# Editing a minibinder against a Streptomyces DUF5133 protein

The starting design is a helical minibinder of 77 residues that lays its third and fourth helices against its target, a DUF5133 domain-containing protein from Streptomyces.

Target sequence: MLLPDKAALARLLTRYRAEERSVLAQPHRAELHRALEDTAYTLCVLMDERTAQAAVRAAERYLGRAGHGPAPERSPARTESGGDRRYSPGGQTR

Starting design: SRSLREEAEEIKRRLGTLSPSTSYAEMERSIEELADAPDQLKPFLQAAKRAVRARDIGLYERSLRLMGRFAEDNANQ

Modelled complex:
Amino acid sequence: MLLPDKAALARLLTRYRAEERSVLAQPHRAELHRALEDTAYTLCVLMDERTAQAAVRAAERYLGRAGHGPAPERSPARTESGGDRRYSPGGQTR
Amino acid sequence: SRSLREEAEEIKRRLGTLSPSTSYAEMERSIEELADAPDQLKPFLQAAKRAVRARDIGLYERSLRLMGRFAEDNANQ
């Protein structure tokens, strides 16, 4: 089967997330709910999943974002001194 | 006296108790019986009702999840 174009998929996922925020900001606007539903359907078709949540997870795996999860933010330990790379001589390379 | 978060959670309990083993007709009726829900939550219940009519459990679950997120964001309103 043809795999989705990764750039197009990333834009679709970004659009899905933005549409979620729009619904949450203005839930009375029925057209926003339908736009989200349409985008979710497209994701489900592309990723061969039955639910938007599963499609999003599959899209994230396909884009190579597995292993980071949404919960961890950047560790403050890497920012003990703002821009932790000021110790370049010694070999922290990120 | 109840916060919007508490209202959303109560609604999810009433509907969630019915979802795993409940017919779609019963799910639709249960949503219709929530006419006393806060006006701010009704758009999400309308989306859930559309999902039940379409037999789309994924859309149903998303609608309730978004309702919960909305209520969290607007707690104490």
């Amino acid at each position: 089967m043809l795999l989705p174009d990764k750039a197009a998929l990333a834009r679709l996922l970004t659009r899905y997330r933005a549409e979620e925020r729009s619904v949450l900001a203005q839930p009375h606007r029925a057209e926003l709910h339908r736009a989200l539903e349409d985008t979710a359907y497209t994701l489900c078709v592309l990723m061969d999943e039955r639910t938007a949540q599963a499609a999003v997870r599959a899209a994230e795996r396909y884009l190579g974002r597995a292993g980071h999860g949404p919960a961890p933010e950047r560790s403050p330990a890497r920012t003990e001194s703002g821009g932790d790379r000021r110790y370049s001589p010694g070999g922290q390379t990120r | 006296s109840r916060s919007l978060r508490e209202e959303a959670e109560e609604i999810k309990r009433r509907l969630g108790t019915l979802s795993p083993s409940t017919s779609y007709a019963e799910m639709e009726r249960s949503i219709e019986e929530l006419a006393d829900a806060p006006d701010q939550l009704k758009p999400f219940l309308q989306a859930a009702k559309r999902a039940v009519r379409a037999r789309d459990i994924g859309l149903y679950e998303r609608s309730l999840r978004l309702m919960g997120r909305f209520a969290e964001d607007n707690a104490n309103q």

On binder helix 3, P43 and F44 meet the target loop around P27, while R50 pairs with target E37. On helix 4, L66, R69 and F70 gather around target L24. Every complex described here is modeled, so each binding outcome is a prediction rather than a measurement.

## L59Y

Q: Binder L59, on helix 4, rests against target E37. What does a larger, aromatic tyrosine do here?

A: Predicted binding is reduced. Y59 hydrogen-bonds to the target's H33 backbone and touches its L36 and E37, but the binder shifts and F70 leaves target L24. That displacement may outweigh the gains.

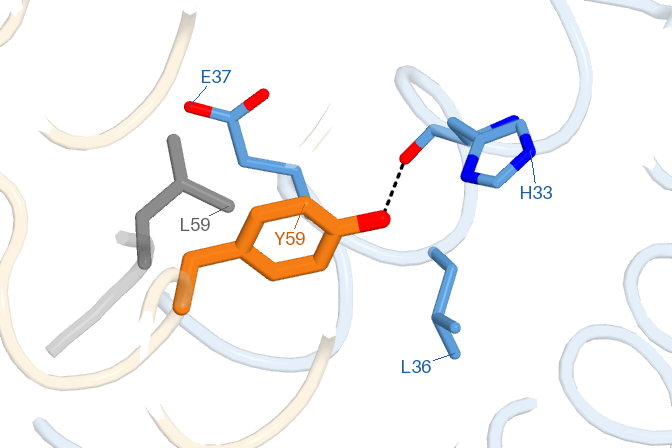
L59Y beside target H33, L36 and E37, with the old side chain gray, the new one orange and target residues blue. Throughout, dashed lines are the polar contacts of just the one model drawn; the text goes by what most predictions agree on, which may be fewer bonds.

## L66F

Q: Binder L66, on helix 4, lies against target E20 and L24. How does phenylalanine, also nonpolar, compare?

A: The edit is computed to be unfavorable. The binder adopts another pose, with F66 against target D38 and Y41, suggesting that the ring fits the original site poorly.

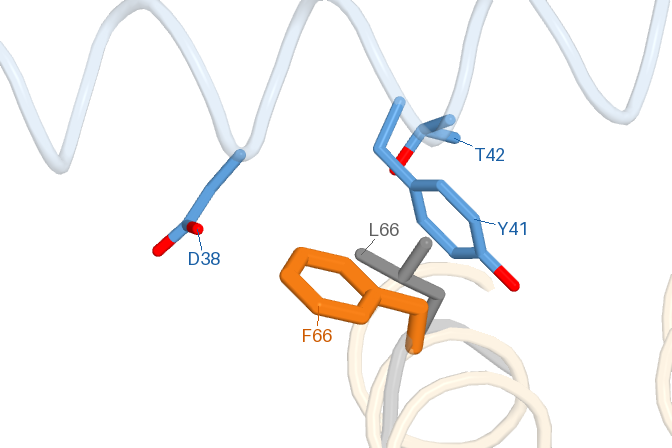
L66F with target D38, Y41 and T42.

## L66P

Q: What if proline takes that same leucine's place beside target E20 and L24?

A: Predicted binding is reduced. The binder sits differently, with P66 on target T42. Proline lacks a backbone amide hydrogen and probably disturbs helix 4.

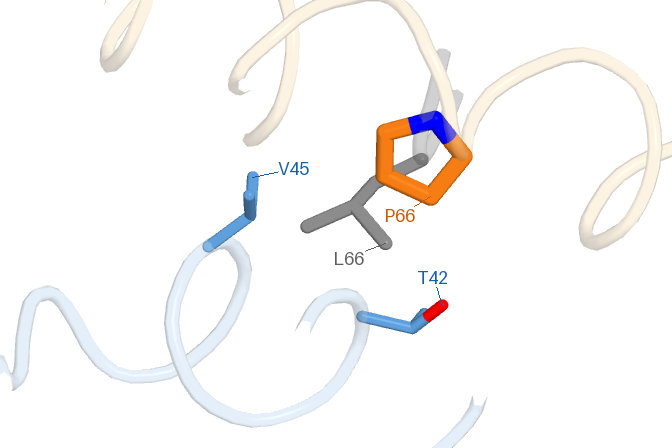
L66P with target T42 and V45.

## R69M

Q: Binder R69, on helix 4, forms a salt bridge with target E20 and touches target L24. What happens with uncharged methionine?

A: This variant has reduced predicted binding. M69 still reaches target L24 but cannot form the salt bridge, so the charge appears useful.

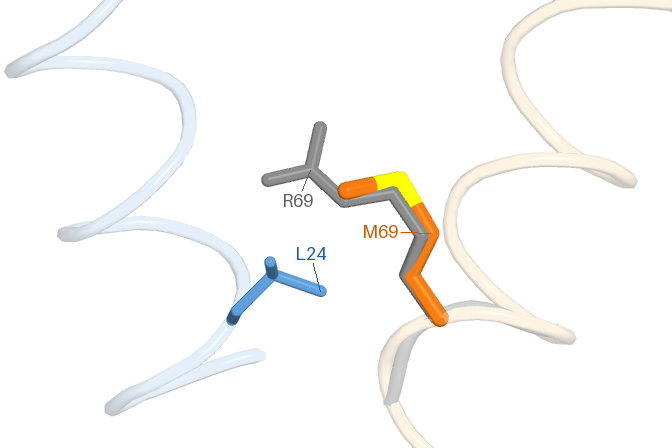
R69M beside target L24.

## F44M, A47Y, L66N and R69Y

Q: Binder F44 touches target P27 and H33, A47 grazes target H33 and E37, and L66 and R69 both meet target E20 and L24. What follows from editing all four?

A: Predicted binding is greatly reduced, and the binder cannot be placed reliably. Polar asparagine at 66 is one possible cause, but no edit is isolated.

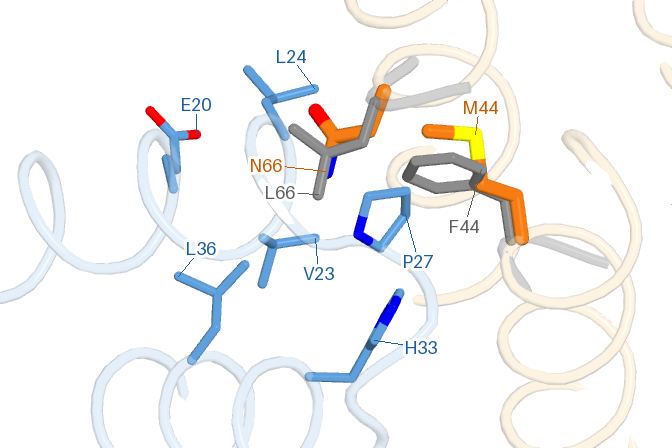
L66N and F44M, laid onto the earlier pose, near target E20, L24, P27 and H33.

## R62L

Q: Binder R62, on helix 4, only brushes target Y16, L36, E37 and A52. How does leucine fare?

A: Predicted binding is greatly improved, and this becomes the best design so far, carrying L62 forward. The leucine settles against target L36. This largely nonpolar patch probably suits a compact hydrocarbon better than arginine, whose charge is costly to shield from water.

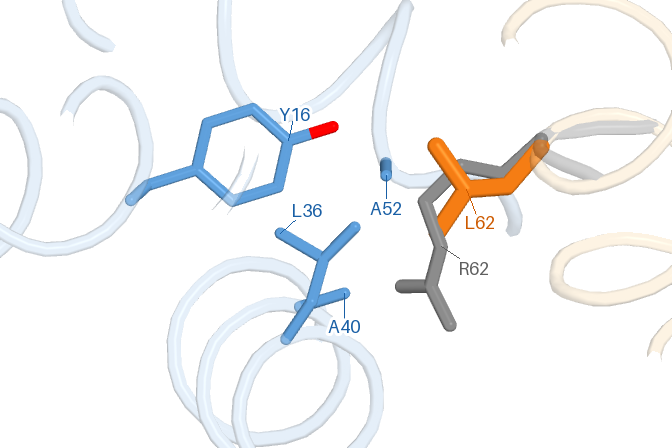
R62L among target Y16, L36, A40 and A52.

## L66A

Q: With L62 in place, what comes of trimming binder L66, which contacts target E20 and L24, to alanine?

A: The trim is computed to be strongly unfavorable. The binder relocates, putting A66 against target Y41 and T42. A methyl group is probably too short to maintain leucine's contacts.

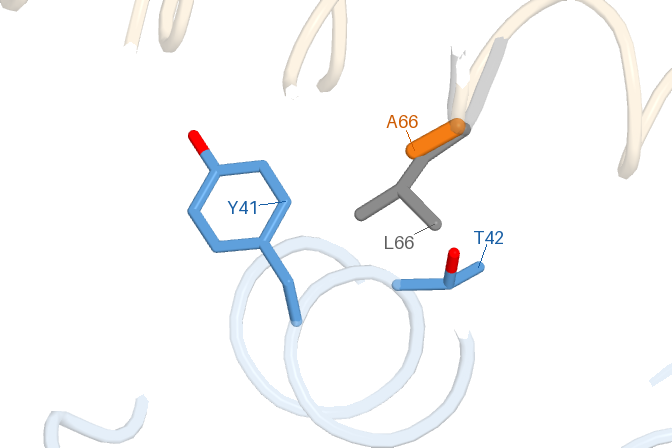
L66A with target Y41 and T42.

## L59E, E61H, L62R and R69Q

Q: Along binder helix 4, L59 touches target E37, E61 skims target T51, L62 meets target L36, and R69 lies on target L24. What do these four edits do together?

A: They reduce predicted binding. The pose shifts, E59 puts negative charge near target E37, and the restored R62 contacts target Y16 and L36. Charge repulsion and the loss of L62 may both contribute.

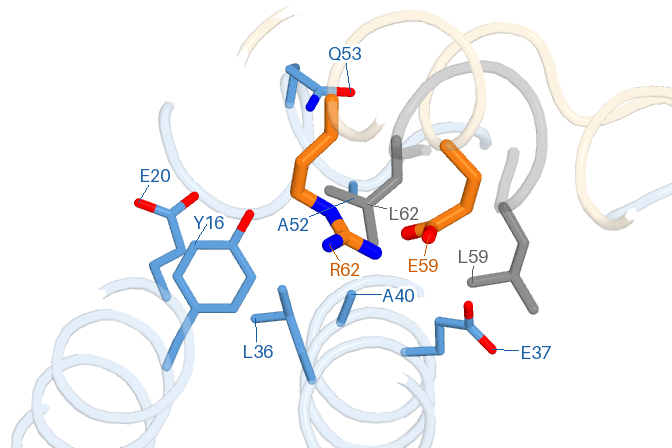
L62R and L59E near target Y16, L36 and E37.

## R50E

Q: Binder R50 forms a salt bridge with target E37 but also presses against positively charged target R34. What does reversing its charge do?

A: Predicted binding is essentially unchanged, and the arginine stays. E50 makes no lasting target contact, so losing an attraction and a repulsion may roughly cancel out.

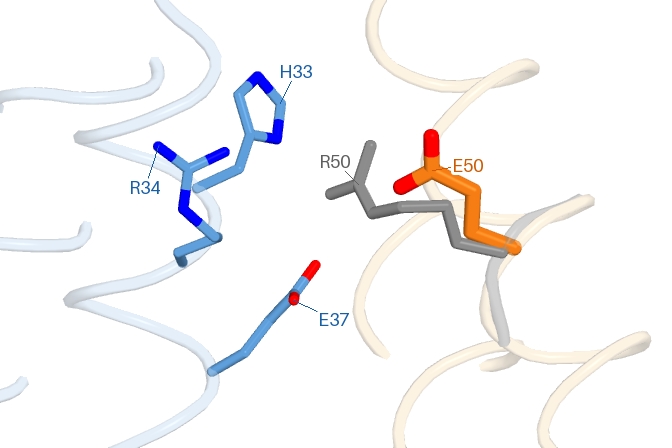
R50E with target H33, R34 and E37.

## D73L

Q: Binder D73, late in helix 4, just reaches target L24. What does a nonpolar leucine bring?

A: The edit is computed to be about neutral and is not kept. L73 rests on target L24, and binder L62 gains target A52. Perhaps contact at the rim is too exposed to add much.

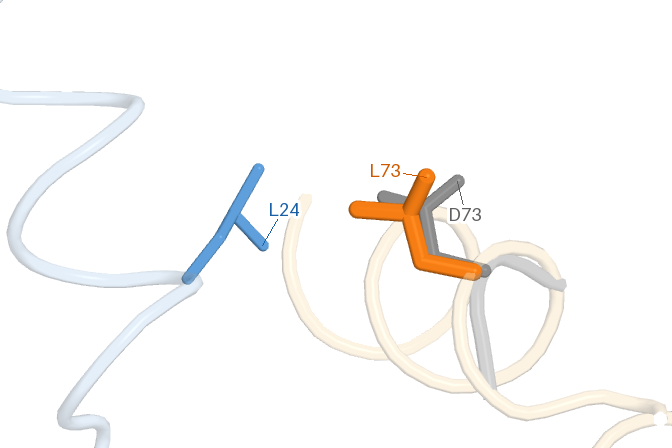
D73L beside target L24.

## F44H, A47S, L62M and R65Q

Q: Binder F44 contacts target L24, P27 and H33, while A47 grazes target H33 and E37. L62 meets target L36, and R65 pairs with target E20 and touches target Q53. How does this combination fare?

A: Predicted binding is sharply reduced. In a shifted pose, S47 hydrogen-bonds to target H33 and E37 and M62 spreads over a wider patch, but Q65 loses the salt bridge. The new hydrogen bonds may merely replace bonds to water, though the four effects cannot be separated.

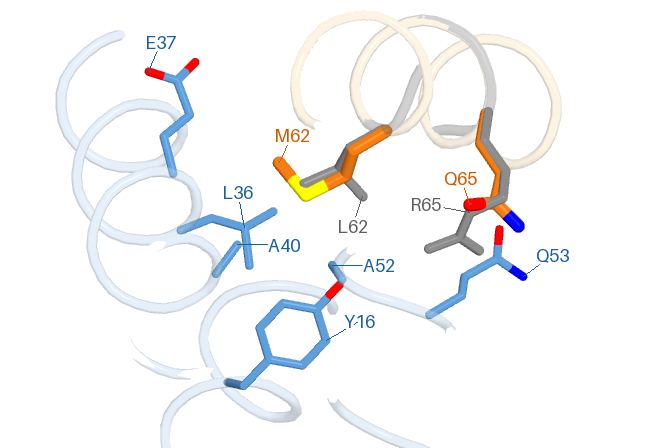
L62M and R65Q near target L36, E37, A40, A52 and Q53.

## A47T

Q: Binder A47, on helix 3, makes faint contact with target H33 and E37. What changes with the larger, polar threonine?

A: Predicted binding stays about the same, so alanine remains. T47 touches those residues just as lightly. Binder L62 loses its contact with target L36, hinting that its benefit owes something to arginine's removal.

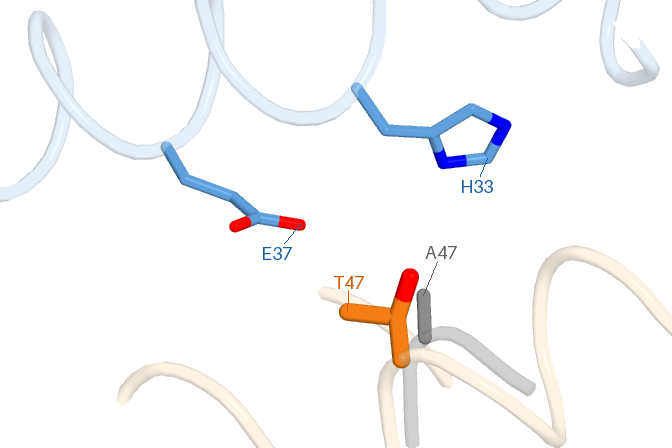
A47T beside target H33 and E37.

## L18E, R50W, E61D and F70L

Q: Binder loop residue L18 has no regular target partner. Binder R50 meets target R34 and E37, E61 skims target T51, and F70 covers target L24 and P27. What happens when all four change?

A: The set is computed to be highly unfavorable. No dependable pose emerges, so contacts cannot show which edit is responsible.

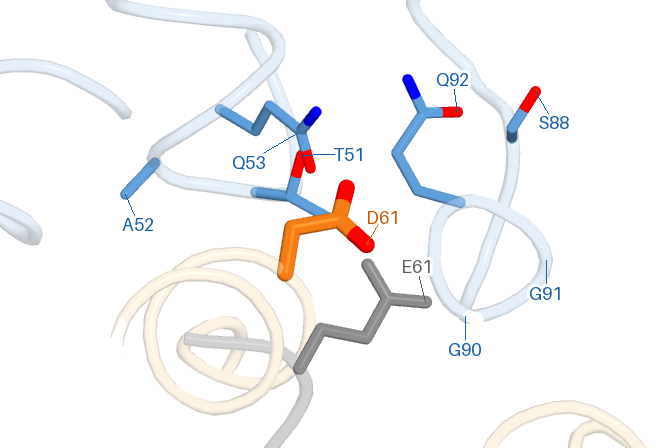
E61D, laid onto the earlier pose, near target T51, A52 and Q53.

## L66K

Q: Binder L66 lies against target L24 and the acidic target E20. How does positively charged lysine do there?

A: Predicted binding is much reduced. K66 ends up against target L46 in another pose. Every lone replacement tried here moves the binder, suggesting that the site needs both leucine's shape and its nonpolar character.

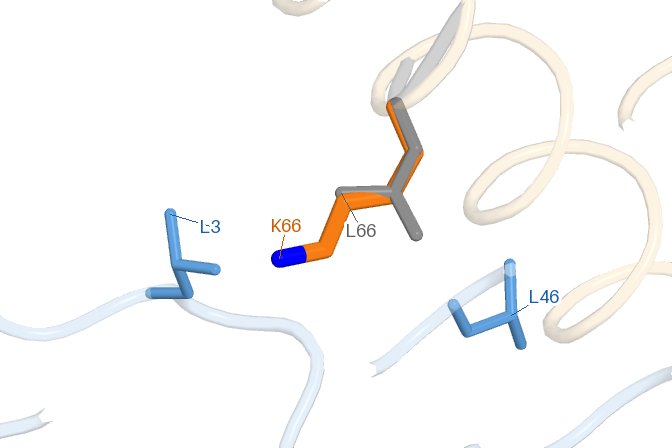
L66K with target L3 and L46.

## P43G

Q: Binder P43, on helix 3, nestles against target P27 and H28. What does removing its ring do?

A: Predicted binding is little changed, and proline is retained. G43 only brushes target P27 and H33, but binder A47 now leans on target H33, which may compensate.

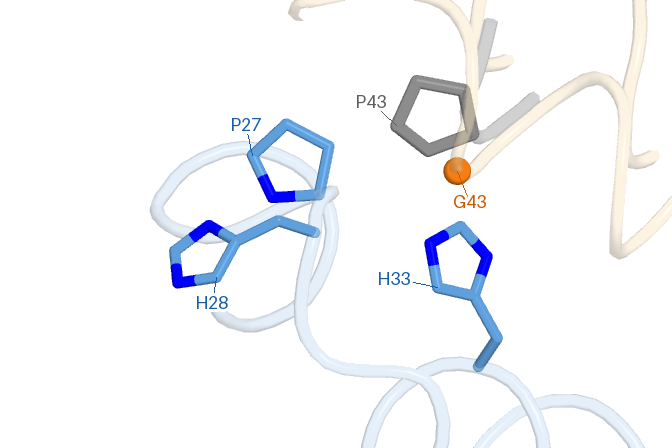
P43G beside target P27, H28 and H33.

## F70I

Q: Binder F70, on helix 4, covers target L24 and P27. How does branched isoleucine compare?

A: The swap is computed to be unfavorable. I70 keeps both partners, so the contacts alone do not explain this. A broad, flat ring may cover them more fully.

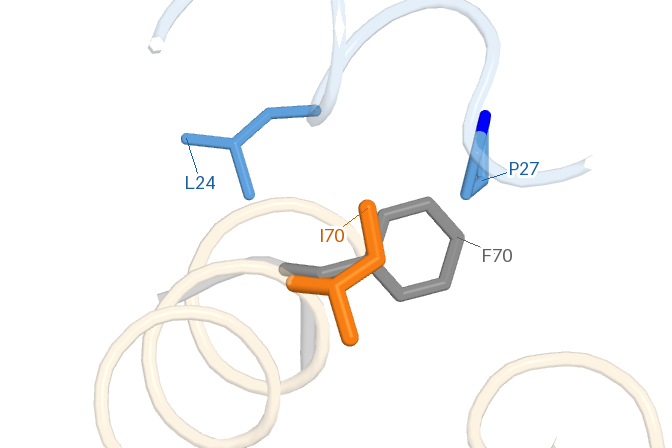
F70I beside target L24 and P27.

## P20D, Y24F, D56N and I57T

Q: Binder P20 and D56 lie in loops, Y24 in helix 2 and I57 in helix 4, and none consistently touches the target. What does editing them do?

A: Predicted binding is improved, and all four edits enter the best design so far. The pose shifts, T57 hydrogen-bonds to target R50, binder E61 forms a salt bridge with that same arginine, and N56 grazes target Y41. These polar links plausibly help, although no single edit can be credited.

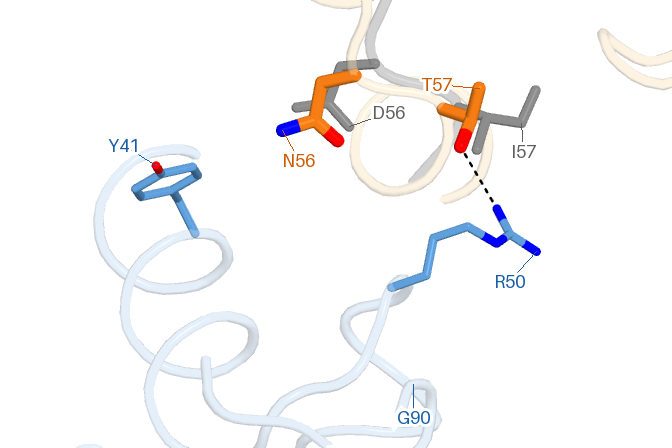
I57T and D56N with target Y41, R50 and G90.

## K42R

Q: Binder K42, on helix 3, has no persistent target contact. What follows from exchanging it for arginine?

A: Predicted binding is effectively unchanged, and lysine stays. Although the pose shifts, R42 keeps the same charge and also finds no partner, which probably explains the result.

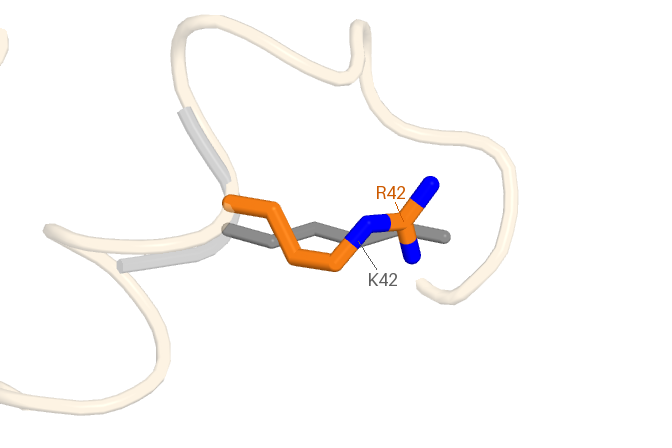
K42R, with no target residue near enough to be drawn.

## What this target wants from a binder

The best design overall carries R62L together with P20D, Y24F, D56N and I57T. Its predicted binding is greatly improved over the start, and its interface is modeled with confidence.

Final design: SRSLREEAEEIKRRLGTLSDSTSFAEMERSIEELADAPDQLKPFLQAAKRAVRARNTGLYELSLRLMGRFAEDNANQ

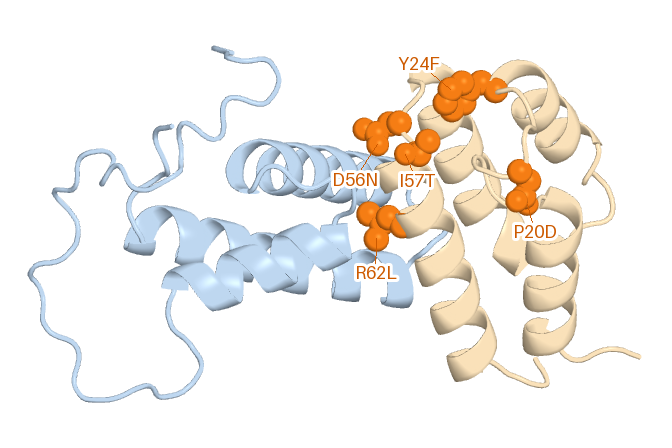
The final complex, with the target pale blue, the binder pale orange and side chains that differ from the start as orange spheres.

The predictions favor a nonpolar face on binder helix 4: leucine at 62 against target L36 and A52, leucine at 66 against target E20 and L24, and phenylalanine at 70 over target L24 and P27. On helix 3, F44 covers target P27 and H33, though it is never edited alone.

Around that face, they favor complementary polar groups. Binder R65 and R69 pair with target E20, while T57 and E61 engage target R50. Of these, only R69 is tested individually. Binder positions 42, 43, 47, 50 and 73 tolerate the single edits tried, without gain.

The predictions argue against replacing binder L66, returning arginine to 62, removing the charge at 69 or the ring at 70, and putting tyrosine at 59. Extra contacts alone are a poor guide, since several variants add them with no improvement in predicted binding.